Designing a minibinder against Csm2

The target is Csm2, a small subunit of bacterial type III-A CRISPR interference complexes.

Target sequence: MLDKKHELYKCDSLNMNEINSWILEGPNLALINSVNNFGEYLSKDLKNVKVVKKRKERTQDESITTSQIRQIFAKMKSIEAKGGFLERKEGEVKENKNAKIEFLMLKPLMAYAKKRHDTVGMMRLVERLDWAIDAVISADDLSERQKRFKNFCKLFEAILAYHRAHGGK

The site is a mostly helical surface, with nonpolar side chains bordered by charged and polar ones. The binder is a helical protein of 68 residues.

Starting binder: MDKEKIKEFSKILDEVEELSLEETSEKMLEIYKNSSLEILEELYEKYKKKGKPFVAALLKILIKIKKQ

All structures and binding effects described here are computed, not measured.

At the outset, the binder's second helix sets Leu21, Ser25, Met28, Leu29 and Tyr32 against target Lys75, Asn98, Ile101, Met105 and Leu109. Its fourth helix lays Phe54, Leu58, Ile61 and Ile65 along target Ile101, Leu104, Pro108 and Tyr112. Each variant makes one swap in the binder and is compared with the reference, the best design up to that point.

Changing glutamine 68 to glutamate seems to help predicted binding a great deal. At the binder's C-terminus, a hydrogen bond to target Lys100 becomes a salt bridge, which presumably outweighs the like charge of nearby target Glu95. The binder also resettles, bringing its Glu17, Leu21 and Leu29 against target Tyr112, Ile72 and Glu102 respectively, so the gain may be spread across the interface. This variant becomes the reference.

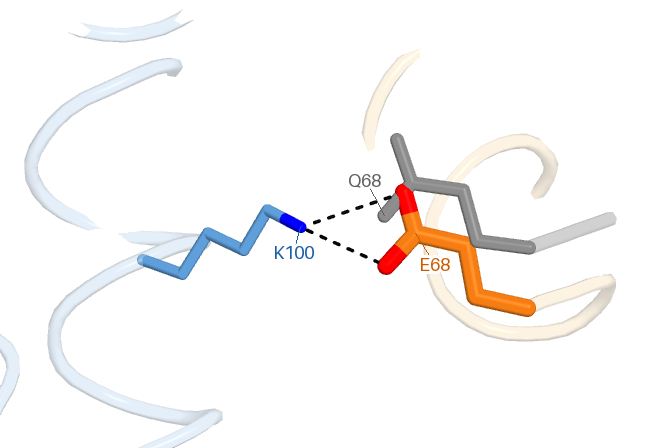
Glutamine 68 to glutamate beside target Lys100, with the old side chain gray, the new one orange and the target's residues blue. Throughout, dashed lines are the polar contacts of just the one model drawn; some don't hold up in repeat predictions, and the text doesn't count them.

There is reason to expect that glutamate 17 to aspartate makes binding much weaker. From the first helix, the glutamate rests against target Tyr112, while aspartate only grazes Tyr112 and Arg116. The charge is unchanged, so the missing methylene, and the reach it gives, is the likely cause. Glu17 stays.

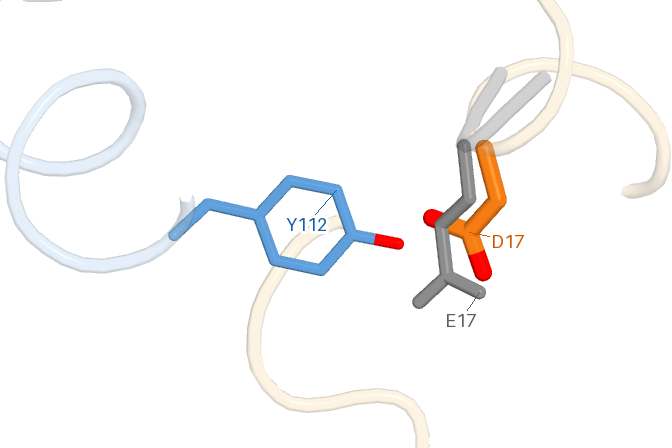
Glutamate 17 to aspartate, with target Tyr112.

Leucine 62 to arginine leaves the binder's predicted hold far looser. The leucine, on the fourth helix, sits against target Ile101, but with arginine the binder cannot be placed reliably. A long, charged side chain probably suits this nonpolar contact poorly, and the swap is dropped.

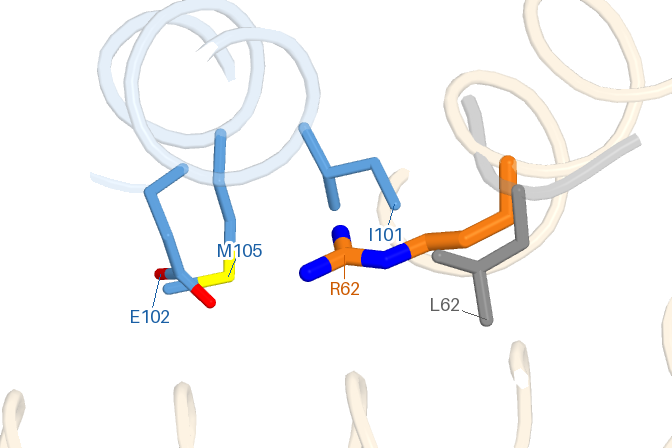
Leucine 62 to arginine, with target Ile101, Glu102 and Met105.

Alanine 57 to leucine makes computed binding much weaker. The alanine, also on the fourth helix, touches target Pro108, whereas leucine finds no lasting contact. The binder moves, making new contacts with target Tyr112 and Leu109 but pulling its Met28 off target Met105 and its Leu29 off target Asn98. I suspect the helix lies too close to the proline to admit a larger side chain. Ala57 is kept.

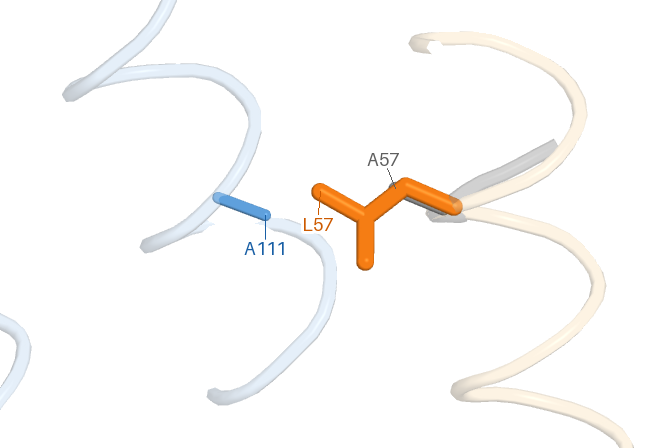
Alanine 57 to leucine near target Ala111, with the old binder laid onto the new pose.

With glutamate 68 changed to tryptophan, the binder is predicted to hold the target far less firmly. The ring finds target Leu104 and Ile137, but the salt bridge to target Lys100 is gone. The binder shifts, gaining backbone hydrogen bonds to target Tyr112 and Arg116 while its Glu17, Leu21 and Met28 each lose packing. The new nonpolar contact apparently cannot repay those losses, so Glu68 remains.

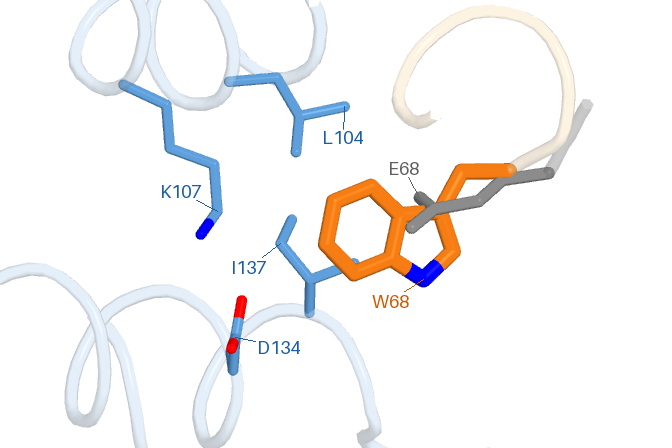
Glutamate 68 to tryptophan, with target Leu104, Lys107, Asp134 and Ile137 and the old binder laid onto the new pose.

The modelled grip of the leucine 21 to glutamate variant loosens sharply. The leucine, on the second helix, nestles among target Gln71, Ile72, Lys75 and Leu109, and with glutamate no convincing complex emerges. The lysine might look like a partner for an acid, but burying a carboxylate against isoleucine and leucine is probably too costly. The reference stands.

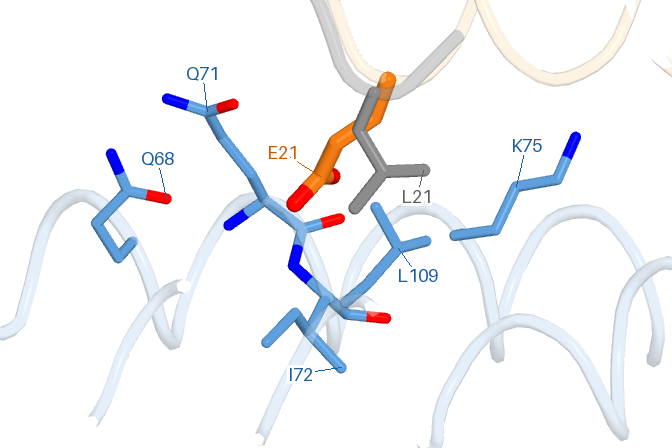
Leucine 21 to glutamate, laid onto the earlier pose, with target Gln68, Gln71, Ile72, Lys75 and Leu109.

The phenylalanine 54 to tyrosine swap seems to hurt predicted binding. Both rings meet target Pro108, Leu109 and Tyr112 from the fourth helix, so the contacts alone do not explain it. The hydroxyl may add unwelcome bulk and polarity to a nonpolar patch. Tyrosine is not carried forward.

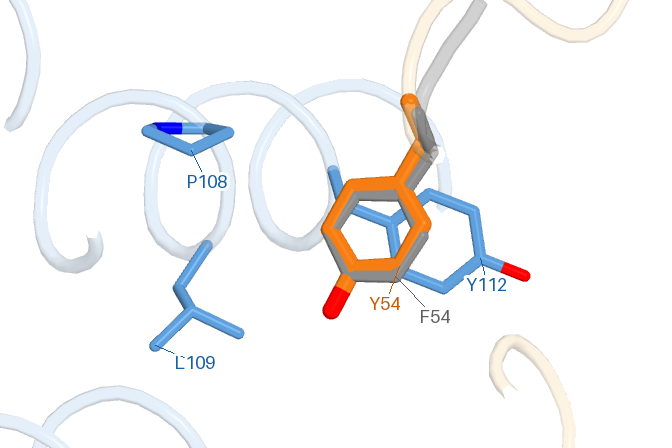
Phenylalanine 54 to tyrosine, with target Pro108, Leu109 and Tyr112.

We can expect phenylalanine 54 to leucine to make binding stronger. Leucine keeps the same partners, target Pro108, Leu109 and Tyr112, and binder Leu21 gains a backbone hydrogen bond to target Gln71. A smaller side chain that is still nonpolar may let the binder seat more snugly. This variant, carrying Glu68 and Leu54, is the new reference.

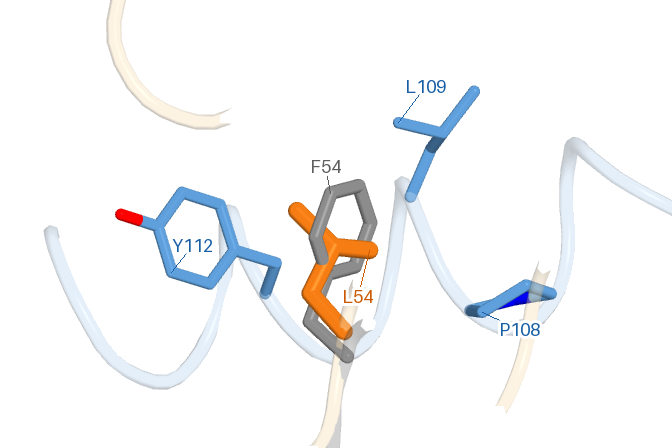
Phenylalanine 54 to leucine, with target Pro108, Leu109 and Tyr112.

Glutamate 22 to glutamine leaves the predicted hold about as it was. On the second helix, a salt bridge to target Lys75 becomes a hydrogen bond to the same residue, which suggests that a polar partner is enough here. With nothing gained, the reference keeps Glu22.

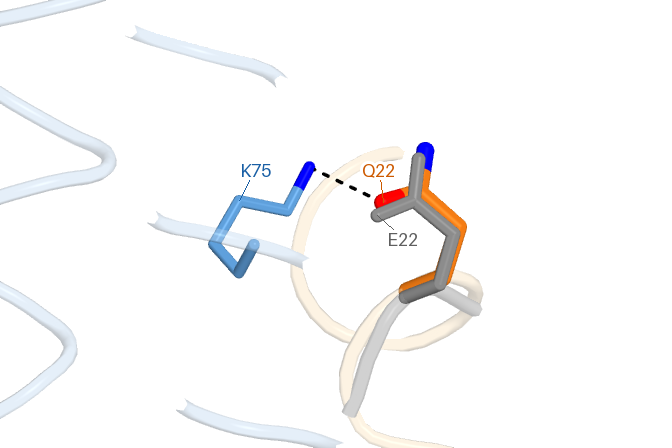
Glutamate 22 to glutamine, with target Lys75.

Leucine 29 to valine makes modelled binding far weaker. From the second helix, leucine spans target Asn98, Ile101 and Glu102, while valine reaches only Asn98. Binder Ser25 now leans on target Glu102 but loses its hydrogen bonds to that residue and Lys75, and binder Leu58 leaves target Pro108. Valine is probably too short, and its beta branch is less comfortable in a helix. Leu29 stays.

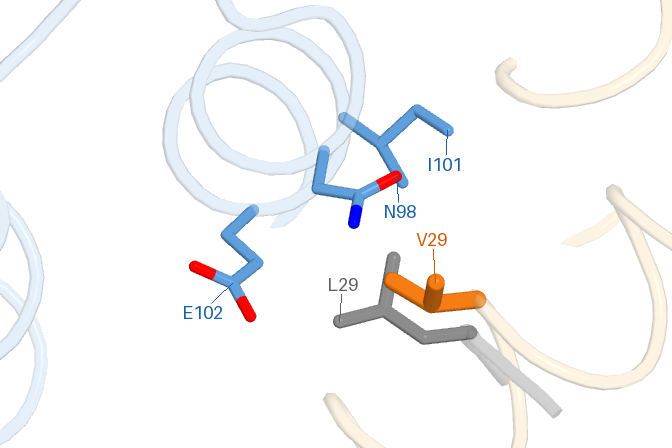
Leucine 29 to valine, with target Asn98, Ile101 and Glu102.

With methionine 28 swapped to leucine, the binder is expected to hold on much less firmly. Either side chain reaches from the second helix to target Met105, but the binder shifts, and its Leu21 trades target Lys75 and Leu109 for Tyr112. Perhaps the flexible, unbranched methionine fits a space that a forked side chain cannot enter without displacing the helix. Met28 is retained.

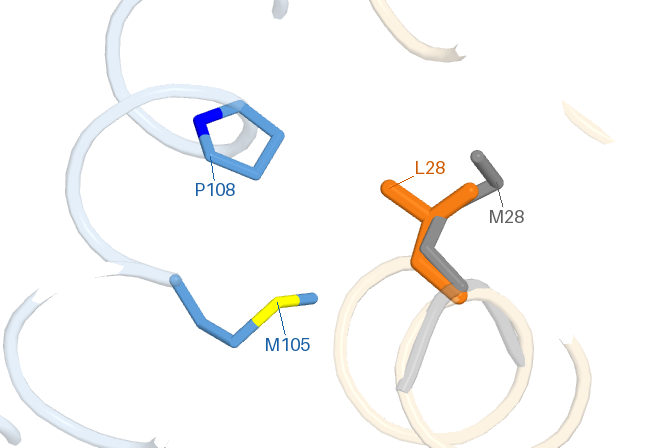
Methionine 28 to leucine, with target Met105 and Pro108 and the old binder laid onto the new pose.

The computed grip of the leucine 62 to threonine variant loosens greatly. Threonine gives up the contact with target Ile101 and finds no stable replacement. Binder Thr24 picks up target Leu109, but binder Ser25 loses both hydrogen bonds and binder Leu21 leaves target Lys75. Taken with arginine, this suggests a need for a medium-sized nonpolar side chain. The reference is unchanged.

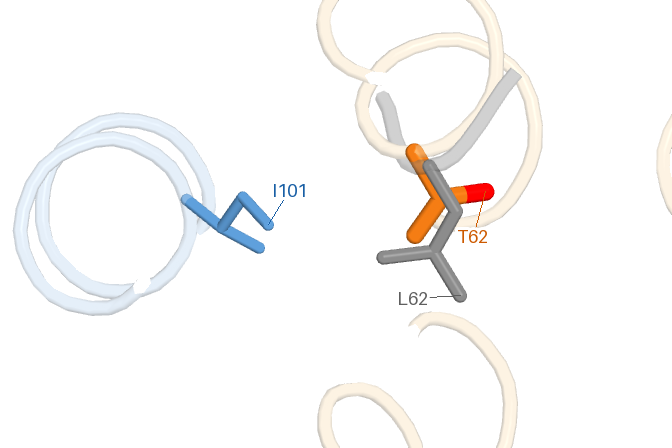
Leucine 62 to threonine, with target Ile101.

The leucine 21 to methionine swap seems to do little to predicted binding. Methionine keeps target Ile72 and Leu109, but gives up packing against Gln71, Lys75 and Leu106, along with the backbone hydrogen bond to Gln71. Binder Thr24 and Ser25 may compensate by settling against target Leu109 and Lys75, although Ser25 loses its bond to target Glu102. Set beside glutamate, this suggests nonpolar character matters more than exact shape. Leu21 stays.

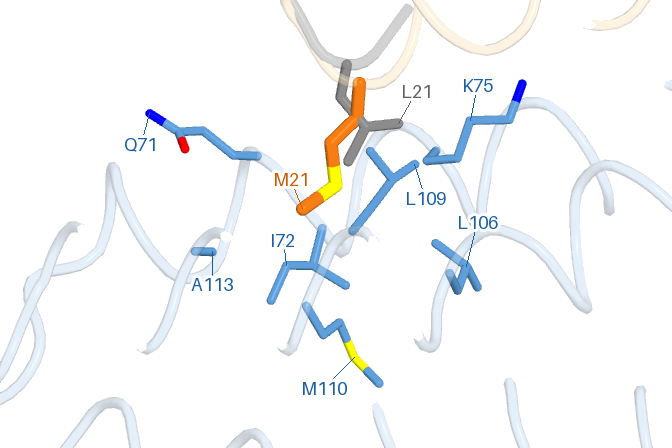
Leucine 21 to methionine, with target Gln71, Ile72, Lys75, Leu106, Leu109, Met110 and Ala113.

Tyrosine 32 to isoleucine should, by the prediction, make binding much weaker. The tyrosine, on the second helix, covers target Ile101, and with isoleucine the binder's placement becomes uncertain. Being nonpolar is apparently not enough, and the ring's reach or flat face may be what counts. The swap is discarded.

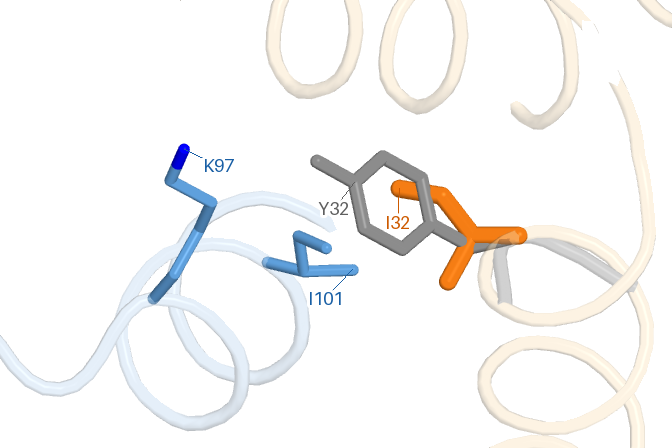
Tyrosine 32 to isoleucine, laid onto the earlier pose, with target Lys97 and Ile101.

Leucine 54 to glutamine leaves the modelled hold far looser. Leucine lies against target Pro108, Leu109 and Tyr112, whereas glutamine yields no dependable binding arrangement. The two are similar in size, so the polar amide is the likely problem, consistent with the tyrosine result. Leu54 remains.

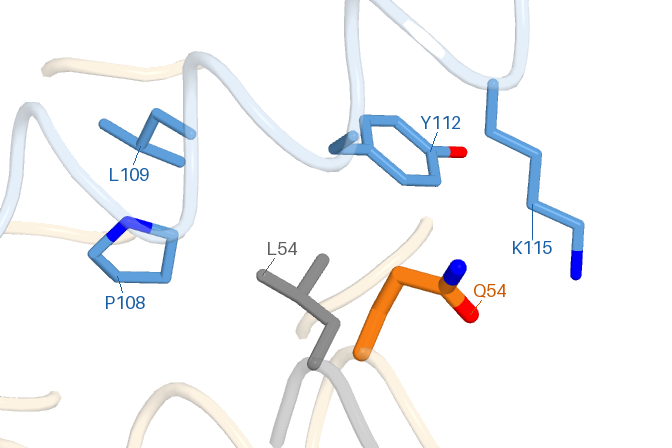
Leucine 54 to glutamine, with target Pro108, Leu109, Tyr112 and Lys115.

Leucine 29 to threonine makes predicted binding much weaker. In place of leucine's packing against target Asn98, Ile101 and Glu102, threonine only brushes Ile101 and Met105. The binder shifts and gains backbone hydrogen bonds to target Tyr112, but its Leu21 and Glu22 lose target Lys75, and the backbone bond to target Gln71 breaks. As with valine, a short, beta-branched side chain seems unable to fill the space. The reference keeps Leu29.

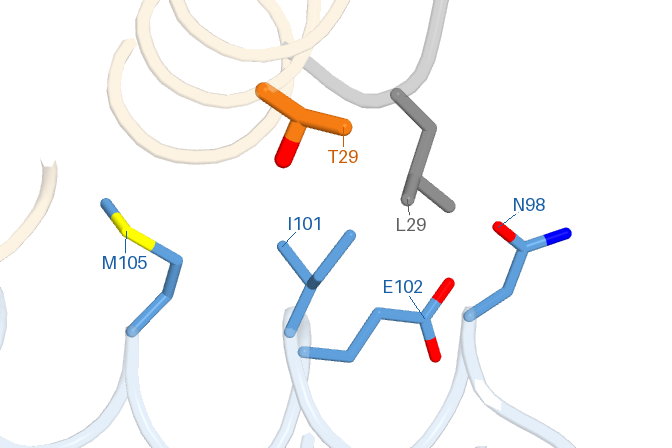
Leucine 29 to threonine, with target Asn98, Ile101, Glu102 and Met105.

The best design overall carries two swaps, glutamine 68 to glutamate and phenylalanine 54 to leucine. It is predicted to bind far better than the starting design, with a confidently modelled interface.

Final binder: MDKEKIKEFSKILDEVEELSLEETSEKMLEIYKNSSLEILEELYEKYKKKGKPLVAALLKILIKIKKE

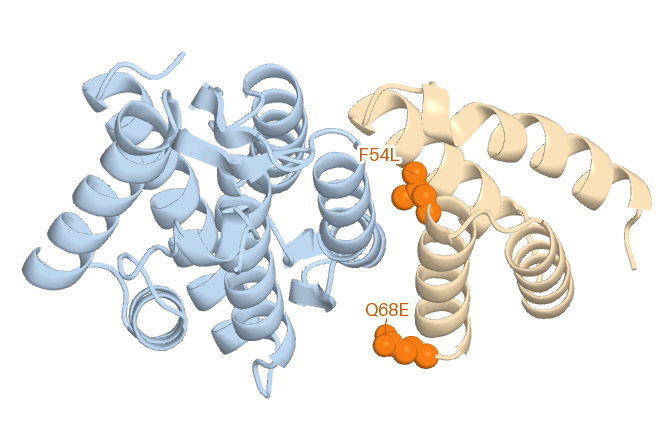
The whole final complex, with the target pale blue, the binder pale orange and the side chains that differ from the start as orange spheres.

For this target, the predictions favor a binder that closely covers the nonpolar strip formed by target Ile101, Leu104, Met105, Pro108, Leu109 and Tyr112. On the binder, that means leucine at 29, 54 and 62, flexible methionine at 28, tyrosine's ring at 32, a small residue at 57, and leucine or methionine at 21. Binder Leu58, Ile61 and Ile65 also line the strip, though they were never varied.

At the margins, the predictions favor binder Glu68 to pair with target Lys100, binder Glu17 to reach target Tyr112, and either glutamate or glutamine at binder position 22 to meet target Lys75. They argue against polar or charged side chains at binder positions 21, 54 and 62, shorter ones at 17 and 29, branched aliphatic ones at 28 and 32, and extra bulk at 54, 57 and 68.